Researcher: The target is the Sakacin-A immunity factor from Lactobacillaceae.

Target sequence: MKADYKKINSILTYTSTALKNPKIIKDKDLVVLLTIIQEEAKQNRIFYDYKRKFRPAVTRFTIDNNFEIPDCLVKLLSAVETPKAWSGFS

Starting minibinder: NRLVREAAREIRRLLRRHLKNEDDRRQALRIARRVLDDVVAILGPHPSDAQVRRVIRKSKRLARHLIAVFLAI

Computed backbone of the complex, before any changes:
């Protein structure tokens, strides 16, 4: 699987950054998902958000974080967004 | 809900005014709109006007924050 080492490296960078953020690490559910995404990226796999778990977790964190979202989570939302053809209806 | 639709339009105008890069505008709108929709869903089927207005204020604050994030990148 050679398709996207740039995206994999970005994911590794942004998950590392997110897991050092003191506000993020307090959000247990978000940390679990970030860890899964990071571990998959270490195996050169992208944990796409097919089950729609990551975006709701980031949304809940953002609401709890006074409606502010760290840059790393913005980038991760884009990186794990399901491809259009796979999501079906855009 | 009419108030939610109006908020979505206002957020779109705000993002268009401040973010000149089209891709940044689309990504910021996707995030802001998802937050707005999720918070409205948490309010339930019959939210009070006060609850809806509070959500709208916080969603506008998020839109301004996203502008700052995208301009810093």
């Amino acid at each position: 699987m050679k398709a996207d080492y740039k995206k994999i490296n970005s994911i590794l960078t942004y998950t590392s950054t997110a897991l050092k953020n003191p506000k993020i690490i307090k959000d247990k559910d978000l940390v679990v998902l970030l860890t899964i995404i990071q571990e998959e990226a270490k195996q050169n796999r992208i944990f796409y958000d097919y089950k729609r778990k990551f975006r709701p977790a980031v949304t809940r964190f953002t609401i709890d974080n006074n409606f502010e979202i760290p840059d790393c989570l913005v980038k991760l939302l884009s990186a794990v967004e399901t491809p259009k053809a796979w999501s079906g209806f855009s | 809900n009419r108030l939610v639709r109006e908020a979505a339009r206002e957020i779109r105008r705000l993002l268009r005014r401040h973010l000149k890069n089209e891709d940044d505008r689309r990504q910021a709108l996707r995030i802001a709109r998802r937050v707005l929709d999720d918070v409205v869903a948490i309010l339930g089927p019959h939210p009070s006007d006060a609850q809806v207005r509070r959500v709208i204020r916080k969603s506008k604050r998020l839109a301004r924050h996203l502008i700052a994030v995208f301009l810093a990148i």

All effects on binding, like the structures behind them, come from prediction rather than experiment.

What does Ile73→Gln do in the binder's terminal loop?

Modeller: It is expected to enhance affinity, and this design becomes the reference. The starting binder has no reliable placement; this one docks with Gln73 grazing target Lys75. A polar amide may suit that charged neighbour better than isoleucine.

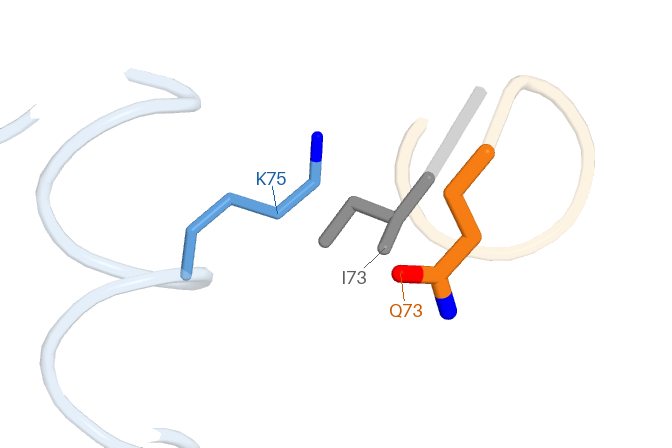
Ile73→Gln near target Lys75, with the old binder overlaid on the new pose (old side chain gray, new orange, target residues blue). These views use one predicted model apiece and draw its polar contacts as dashes; only those that persist from model to model count as bonds in the text.

Researcher: And Leu62→Ala, in the binder's third helix?

Modeller: That is expected to reduce affinity sharply. Leu62 rests against target Thr62 and Ile69, and with alanine no convincing pose emerges. A methyl group probably cannot fill that space, so leucine stays.

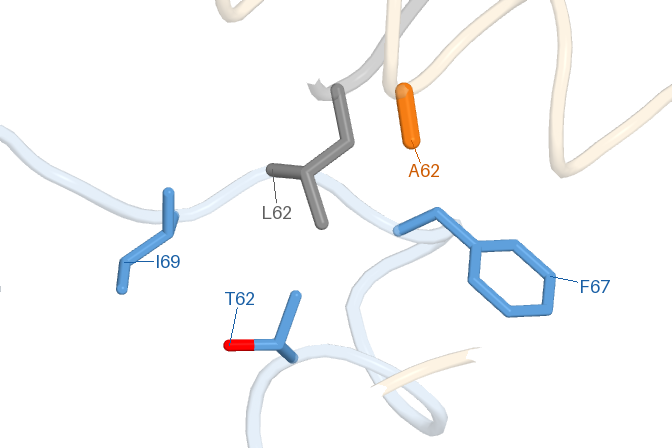
Leu62→Ala beside target Thr62, Phe67 and Ile69.

Researcher: What about Arg34→Lys, in the second helix?

Modeller: Reduced affinity is expected, so the reference stands. Arg34 only brushes target Pro56 and Thr59, yet lysine, with the same charge, leaves the docking uncertain. Those faint contacts don't explain why.

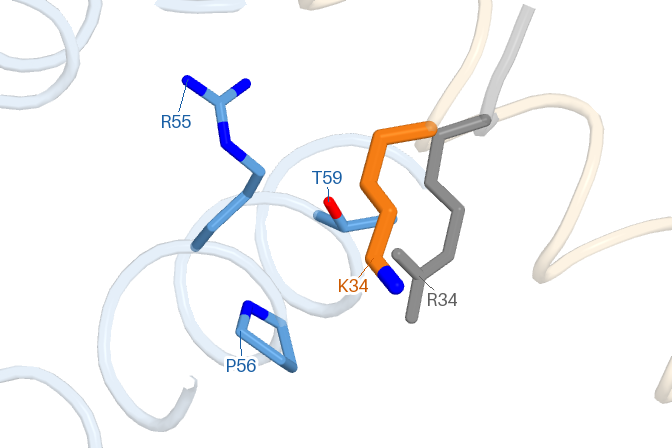
Arg34→Lys near target Arg55, Pro56 and Thr59.

Researcher: How does Lys58→Ser fare, in the third helix?

Modeller: It is expected to reduce affinity and is dropped. Lys58 hydrogen-bonds to target Asn66 and lies against Phe67. Serine is probably too short to do both, and the design has no dependable pose.

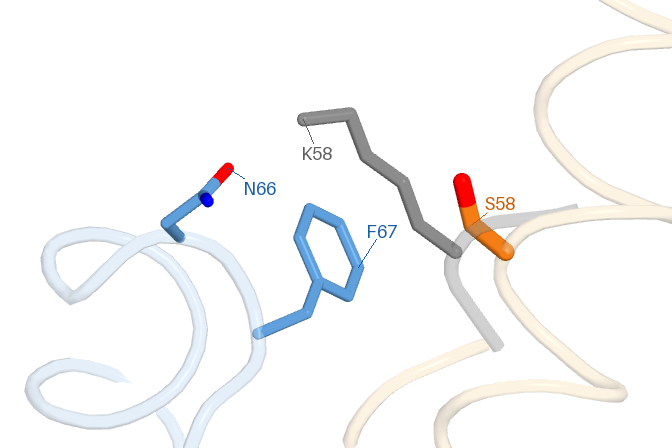
Lys58→Ser overlaid on the earlier pose, beside target Asn66 and Phe67.

Researcher: And Val35→Tyr, in the second helix?

Modeller: Expected affinity is greatly reduced, so valine remains. Val35 sits against target Phe67, whereas the tyrosine design cannot be placed with confidence. The large ring may crowd a snug hydrophobic contact.

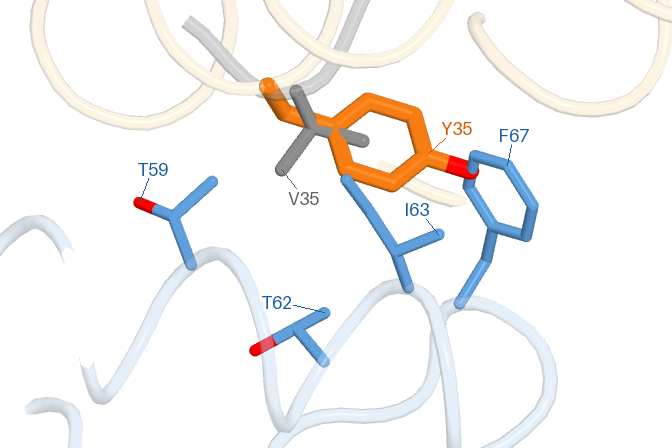
Val35→Tyr overlaid on the earlier pose, near target Thr62, Ile63 and Phe67.

Researcher: One turn back, what does Ile31→Gly do?

Modeller: It is expected to reduce affinity substantially and is not kept. Ile31 meets target Leu77; with glycine, the docking becomes unreliable. Losing that hydrophobic side chain could be responsible, as could glycine's tendency to loosen helices.

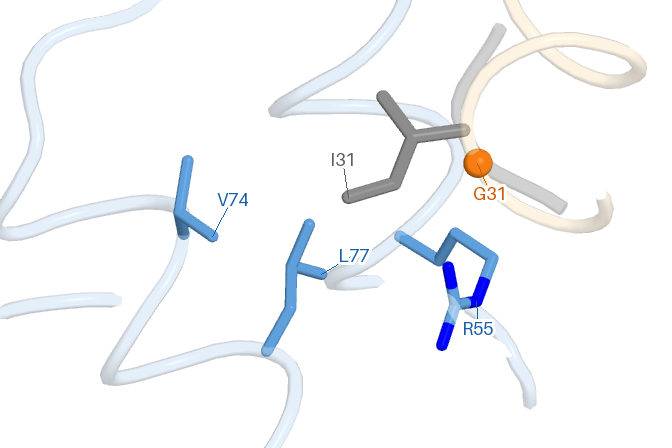
Ile31→Gly overlaid on the earlier pose, near target Arg55, Val74 and Leu77.

Researcher: And Gln27→Arg, earlier in that helix?

Modeller: This replacement is expected to reduce affinity, so glutamine stays. Gln27 hydrogen-bonds to target Arg55 and Glu81, while arginine yields no clear pose. An amide both donates and accepts hydrogen bonds, which may suit these oppositely charged partners.

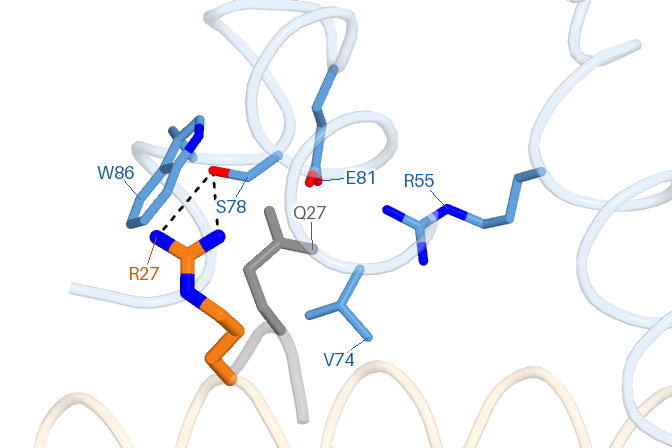
Gln27→Arg among target Arg55, Ser78 and Glu81.

Researcher: What about Arg34→Asp with Val39→Phe, both in the second helix?

Modeller: Together they are expected to enhance affinity greatly, giving a new reference. Where Arg34 made only glancing contacts, Asp34 forms a salt bridge with target Arg55. Phe39, like valine, touches target Ile63 and Phe67. Elsewhere, binder Arg61 gains a salt bridge to target Glu68, while binder Gln27 loses its bond to target Glu81. Charge complementarity may help, but neither replacement can be credited alone.

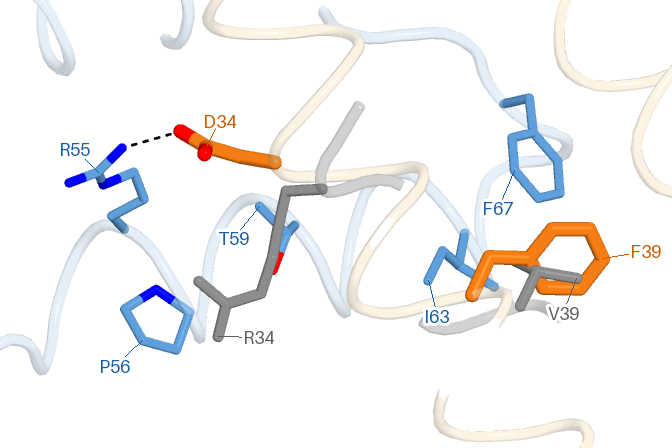
Arg34→Asp and Val39→Phe with target Arg55, Ile63 and Phe67.

Researcher: Back in the third helix, what about Lys58→Ile?

Modeller: It is expected to reduce affinity, and lysine is retained. The binder adopts a different pose, with Ile58 against target Ile69 instead of Asn66 and Phe67. Isoleucine's side chain cannot hydrogen-bond, which may contribute.

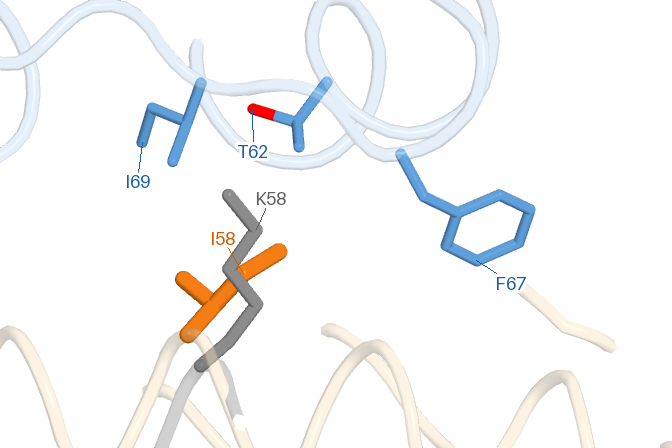
Lys58→Ile near target Thr62, Phe67 and Ile69, with the old binder overlaid on the new pose.

Researcher: And Ile42→Arg, in the second helix?

Modeller: Strongly enhanced affinity is expected, making this the reference. Ile42 hardly reaches target Ile63; Arg42 lies against it and forms a salt bridge with target Asp64. Its long stem and charged tip seem to suit both. Binder Arg26 and Gln27 also gain polar contacts with target Glu81, although binder Asp34 loses its salt bridge.

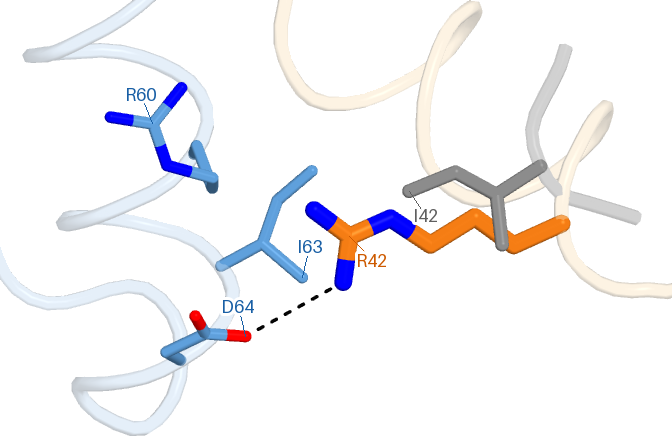
Ile42→Arg beside target Arg60, Ile63 and Asp64.

Researcher: What happens with Gln27→Glu and Lys58→Trp, one on each contacting helix?

Modeller: The pair is expected to reduce affinity sharply and is set aside. Gln27 bonds to target Arg55, Ser78 and Glu81, and Lys58 to target Asn66; the new design has no trustworthy pose. Glutamate might repel Glu81, or tryptophan might not fit, but their effects can't be separated.

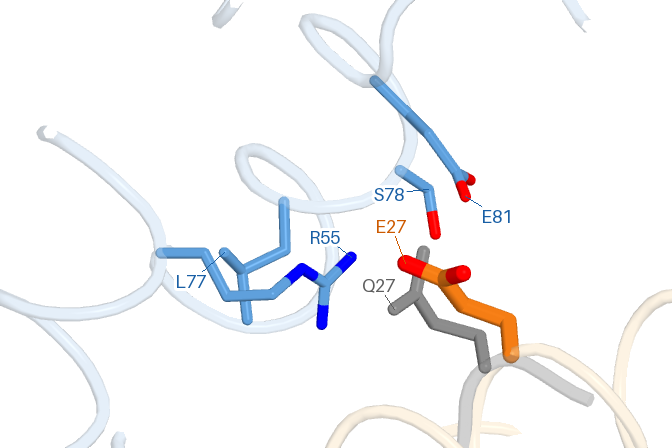
Gln27→Glu overlaid on the earlier pose, near target Arg55, Ser78 and Glu81.

Researcher: And Ile31→Tyr with Asp38→Thr, in the second helix?

Modeller: A large reduction in affinity is expected, so neither is kept. Tyr31 retains the contact with target Leu77 and adds others, including hydrogen bonds to target Thr62 and the Val58 backbone. Thr38, like aspartate, touches target Thr59 and Ile63. However, binder Arg26 loses target Glu81, and binder Gln27 and Arg30 lose contacts with target Arg55. Those losses may outweigh the gains.

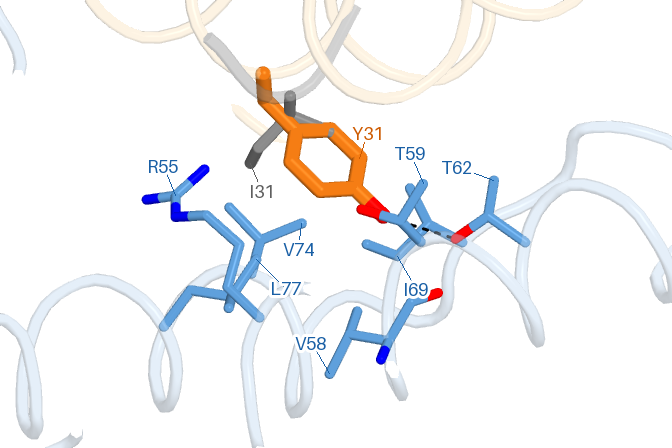
Ile31→Tyr among target Val58, Thr62, Ile69 and Leu77.

Researcher: What does His65→Phe do in the third helix?

Modeller: It is expected to reduce affinity markedly, so histidine stays. His65 hydrogen-bonds to the backbone of target Ile69. Phenylalanine finds no lasting contact, perhaps because its ring lacks polar atoms, and binder Leu62 also loses target Thr62.

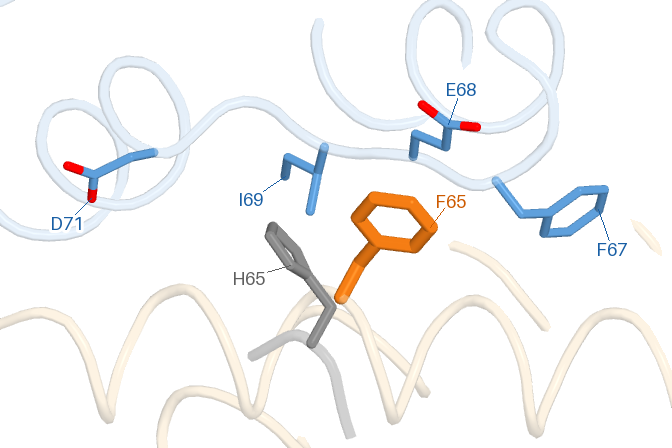
His65→Phe near target Glu68, Ile69 and Asp71.

Researcher: And Phe39→Gly, in the second helix?

Modeller: This design is expected to enhance affinity and becomes the reference. Phe39 presses on target Ile63 and Phe67, which glycine scarcely reaches. Binder Asp38 also loses target Ile63, and binder His65 its backbone bond. The contacts don't explain the gain, though the ring appears dispensable.

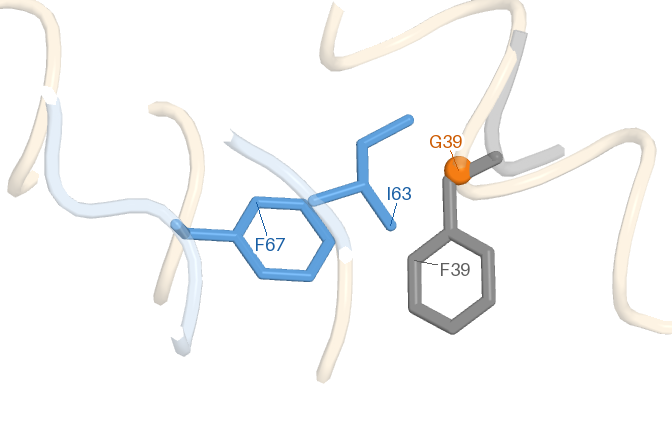
Phe39→Gly beside target Ile63 and Phe67.

Researcher: How about Gly39→Trp with Lys58→Tyr?

Modeller: They are expected to reduce affinity greatly, leaving the reference unchanged. Trp39 restores packing against target Ile63 and Phe67, while Tyr58 keeps Phe67 but lacks lysine's bond to target Asn66. Binder Val55, Leu62 and His65 also lose contacts, so the added bulk may displace the third helix.

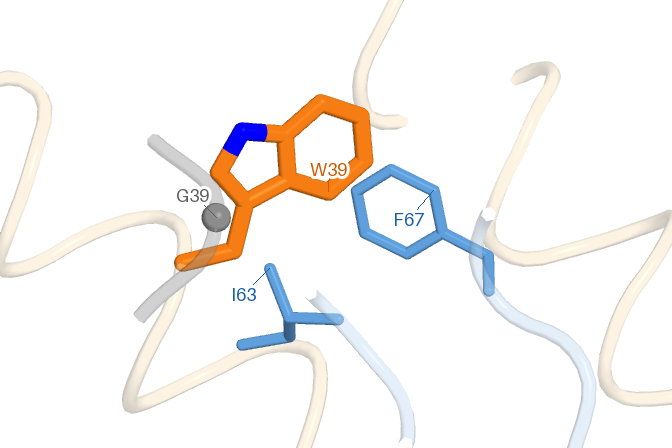
Gly39→Trp beside target Ile63 and Phe67.

Researcher: And Gln27→Leu with Asp34→His, in the second helix?

Modeller: Expected affinity is reduced, and both are dropped. Leu27 trades glutamine's hydrogen bonds for packing against target Leu77 and Ser78, and binder Arg26 loses its salt bridge. His34 touches target Thr59, as aspartate does. The lost polar contacts are a plausible cause.

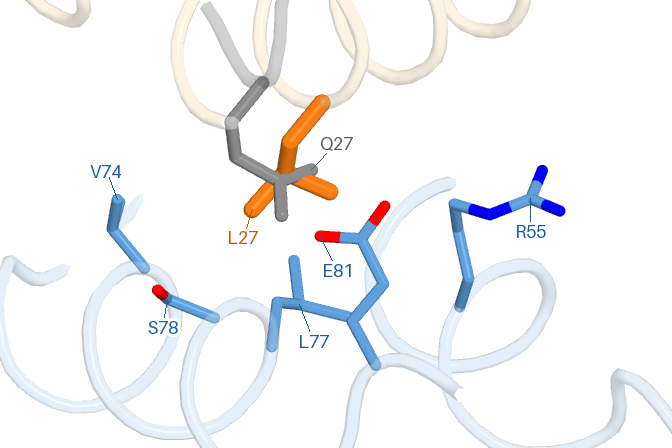
Gln27→Leu near target Leu77, Ser78 and Glu81.

Researcher: What about Arg30→Met in the second helix with Leu62→Tyr in the third?

Modeller: That combination is expected to reduce affinity and is not carried forward. Met30 still touches target Arg55, without arginine's like charge, and Tyr62 keeps leucine's partners, target Thr62 and Ile69. Arg55 gains a salt bridge to binder Asp34 but loses its bond to binder Gln27. No clear cause emerges.

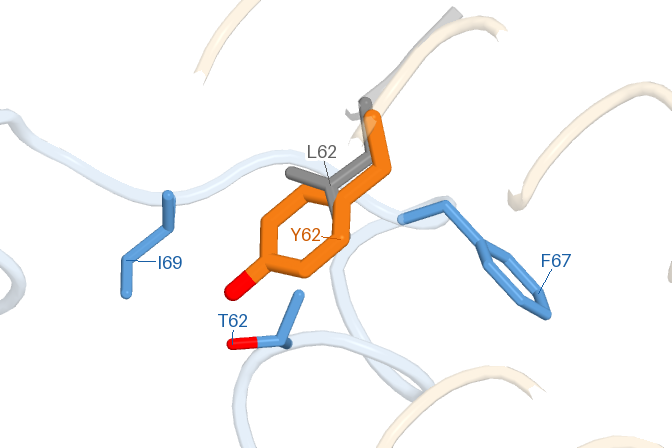
Leu62→Tyr beside target Thr62, Phe67 and Ile69.

Researcher: And Ile31→Arg, in the second helix?

Modeller: It is expected to reduce affinity severely, so isoleucine stays. Arg31 still meets target Leu77, but binder Gln27 loses its bonds to target Arg55 and Glu81, even as binder Asp34 pairs with Arg55. A charge in this hydrophobic spot may disturb the neighbouring network.

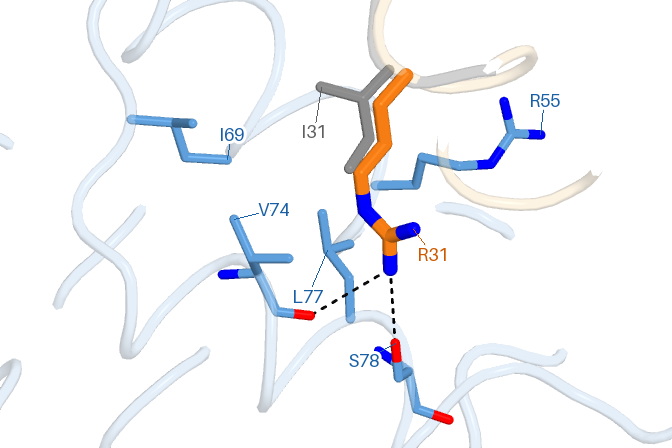
Ile31→Arg among target Arg55, Val74 and Leu77.

Researcher: Which design is best overall?

Modeller: The one carrying Arg34→Asp, Val39→Gly, Ile42→Arg and Ile73→Gln. Its interface is confidently predicted, and its expected affinity is greatly enhanced over the start.

Its sequence is: NRLVREAAREIRRLLRRHLKNEDDRRQALRIARDVLDDGVARLGPHPSDAQVRRVIRKSKRLARHLIAVFLAQ

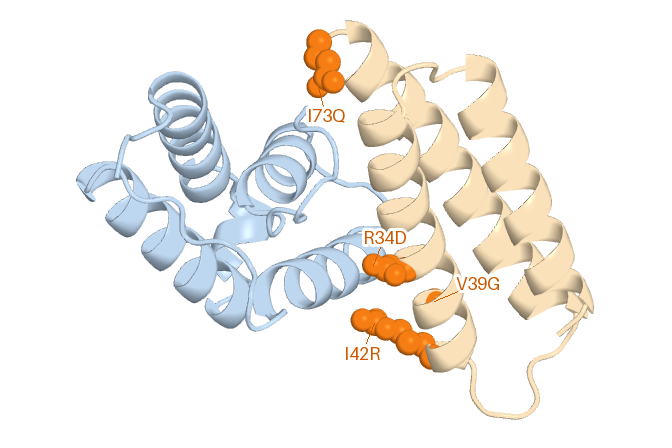
The final complex, with the target pale blue, the binder pale orange and side chains that differ from the start as orange spheres.

Researcher: What does this target want from a binder?

Modeller: The predictions favor a hydrophobic centre of moderately sized side chains: binder Ile31 on target Leu77, and binder Val35 and Leu62 on the patch formed by target Thr62, Phe67 and Ile69.

Around it, they favor matched polar groups: binder Gln27 bonding to target Arg55, Ser78 and Glu81, binder Arg42 pairing with target Asp64, and binder Lys58 spanning target Asn66 and Phe67. Binder His65 and Gln73 hydrogen-bond to target Asp71 and Lys75, respectively. At binder position 39, glycine is preferred to phenylalanine, while Asp34 is supported only as part of a pair.

They disfavor stripping back binder positions 31 or 62, putting a charge at 31 or a large ring at 35, and giving up the hydrogen bonds at 27, 58 or 65, even in exchange for new packing.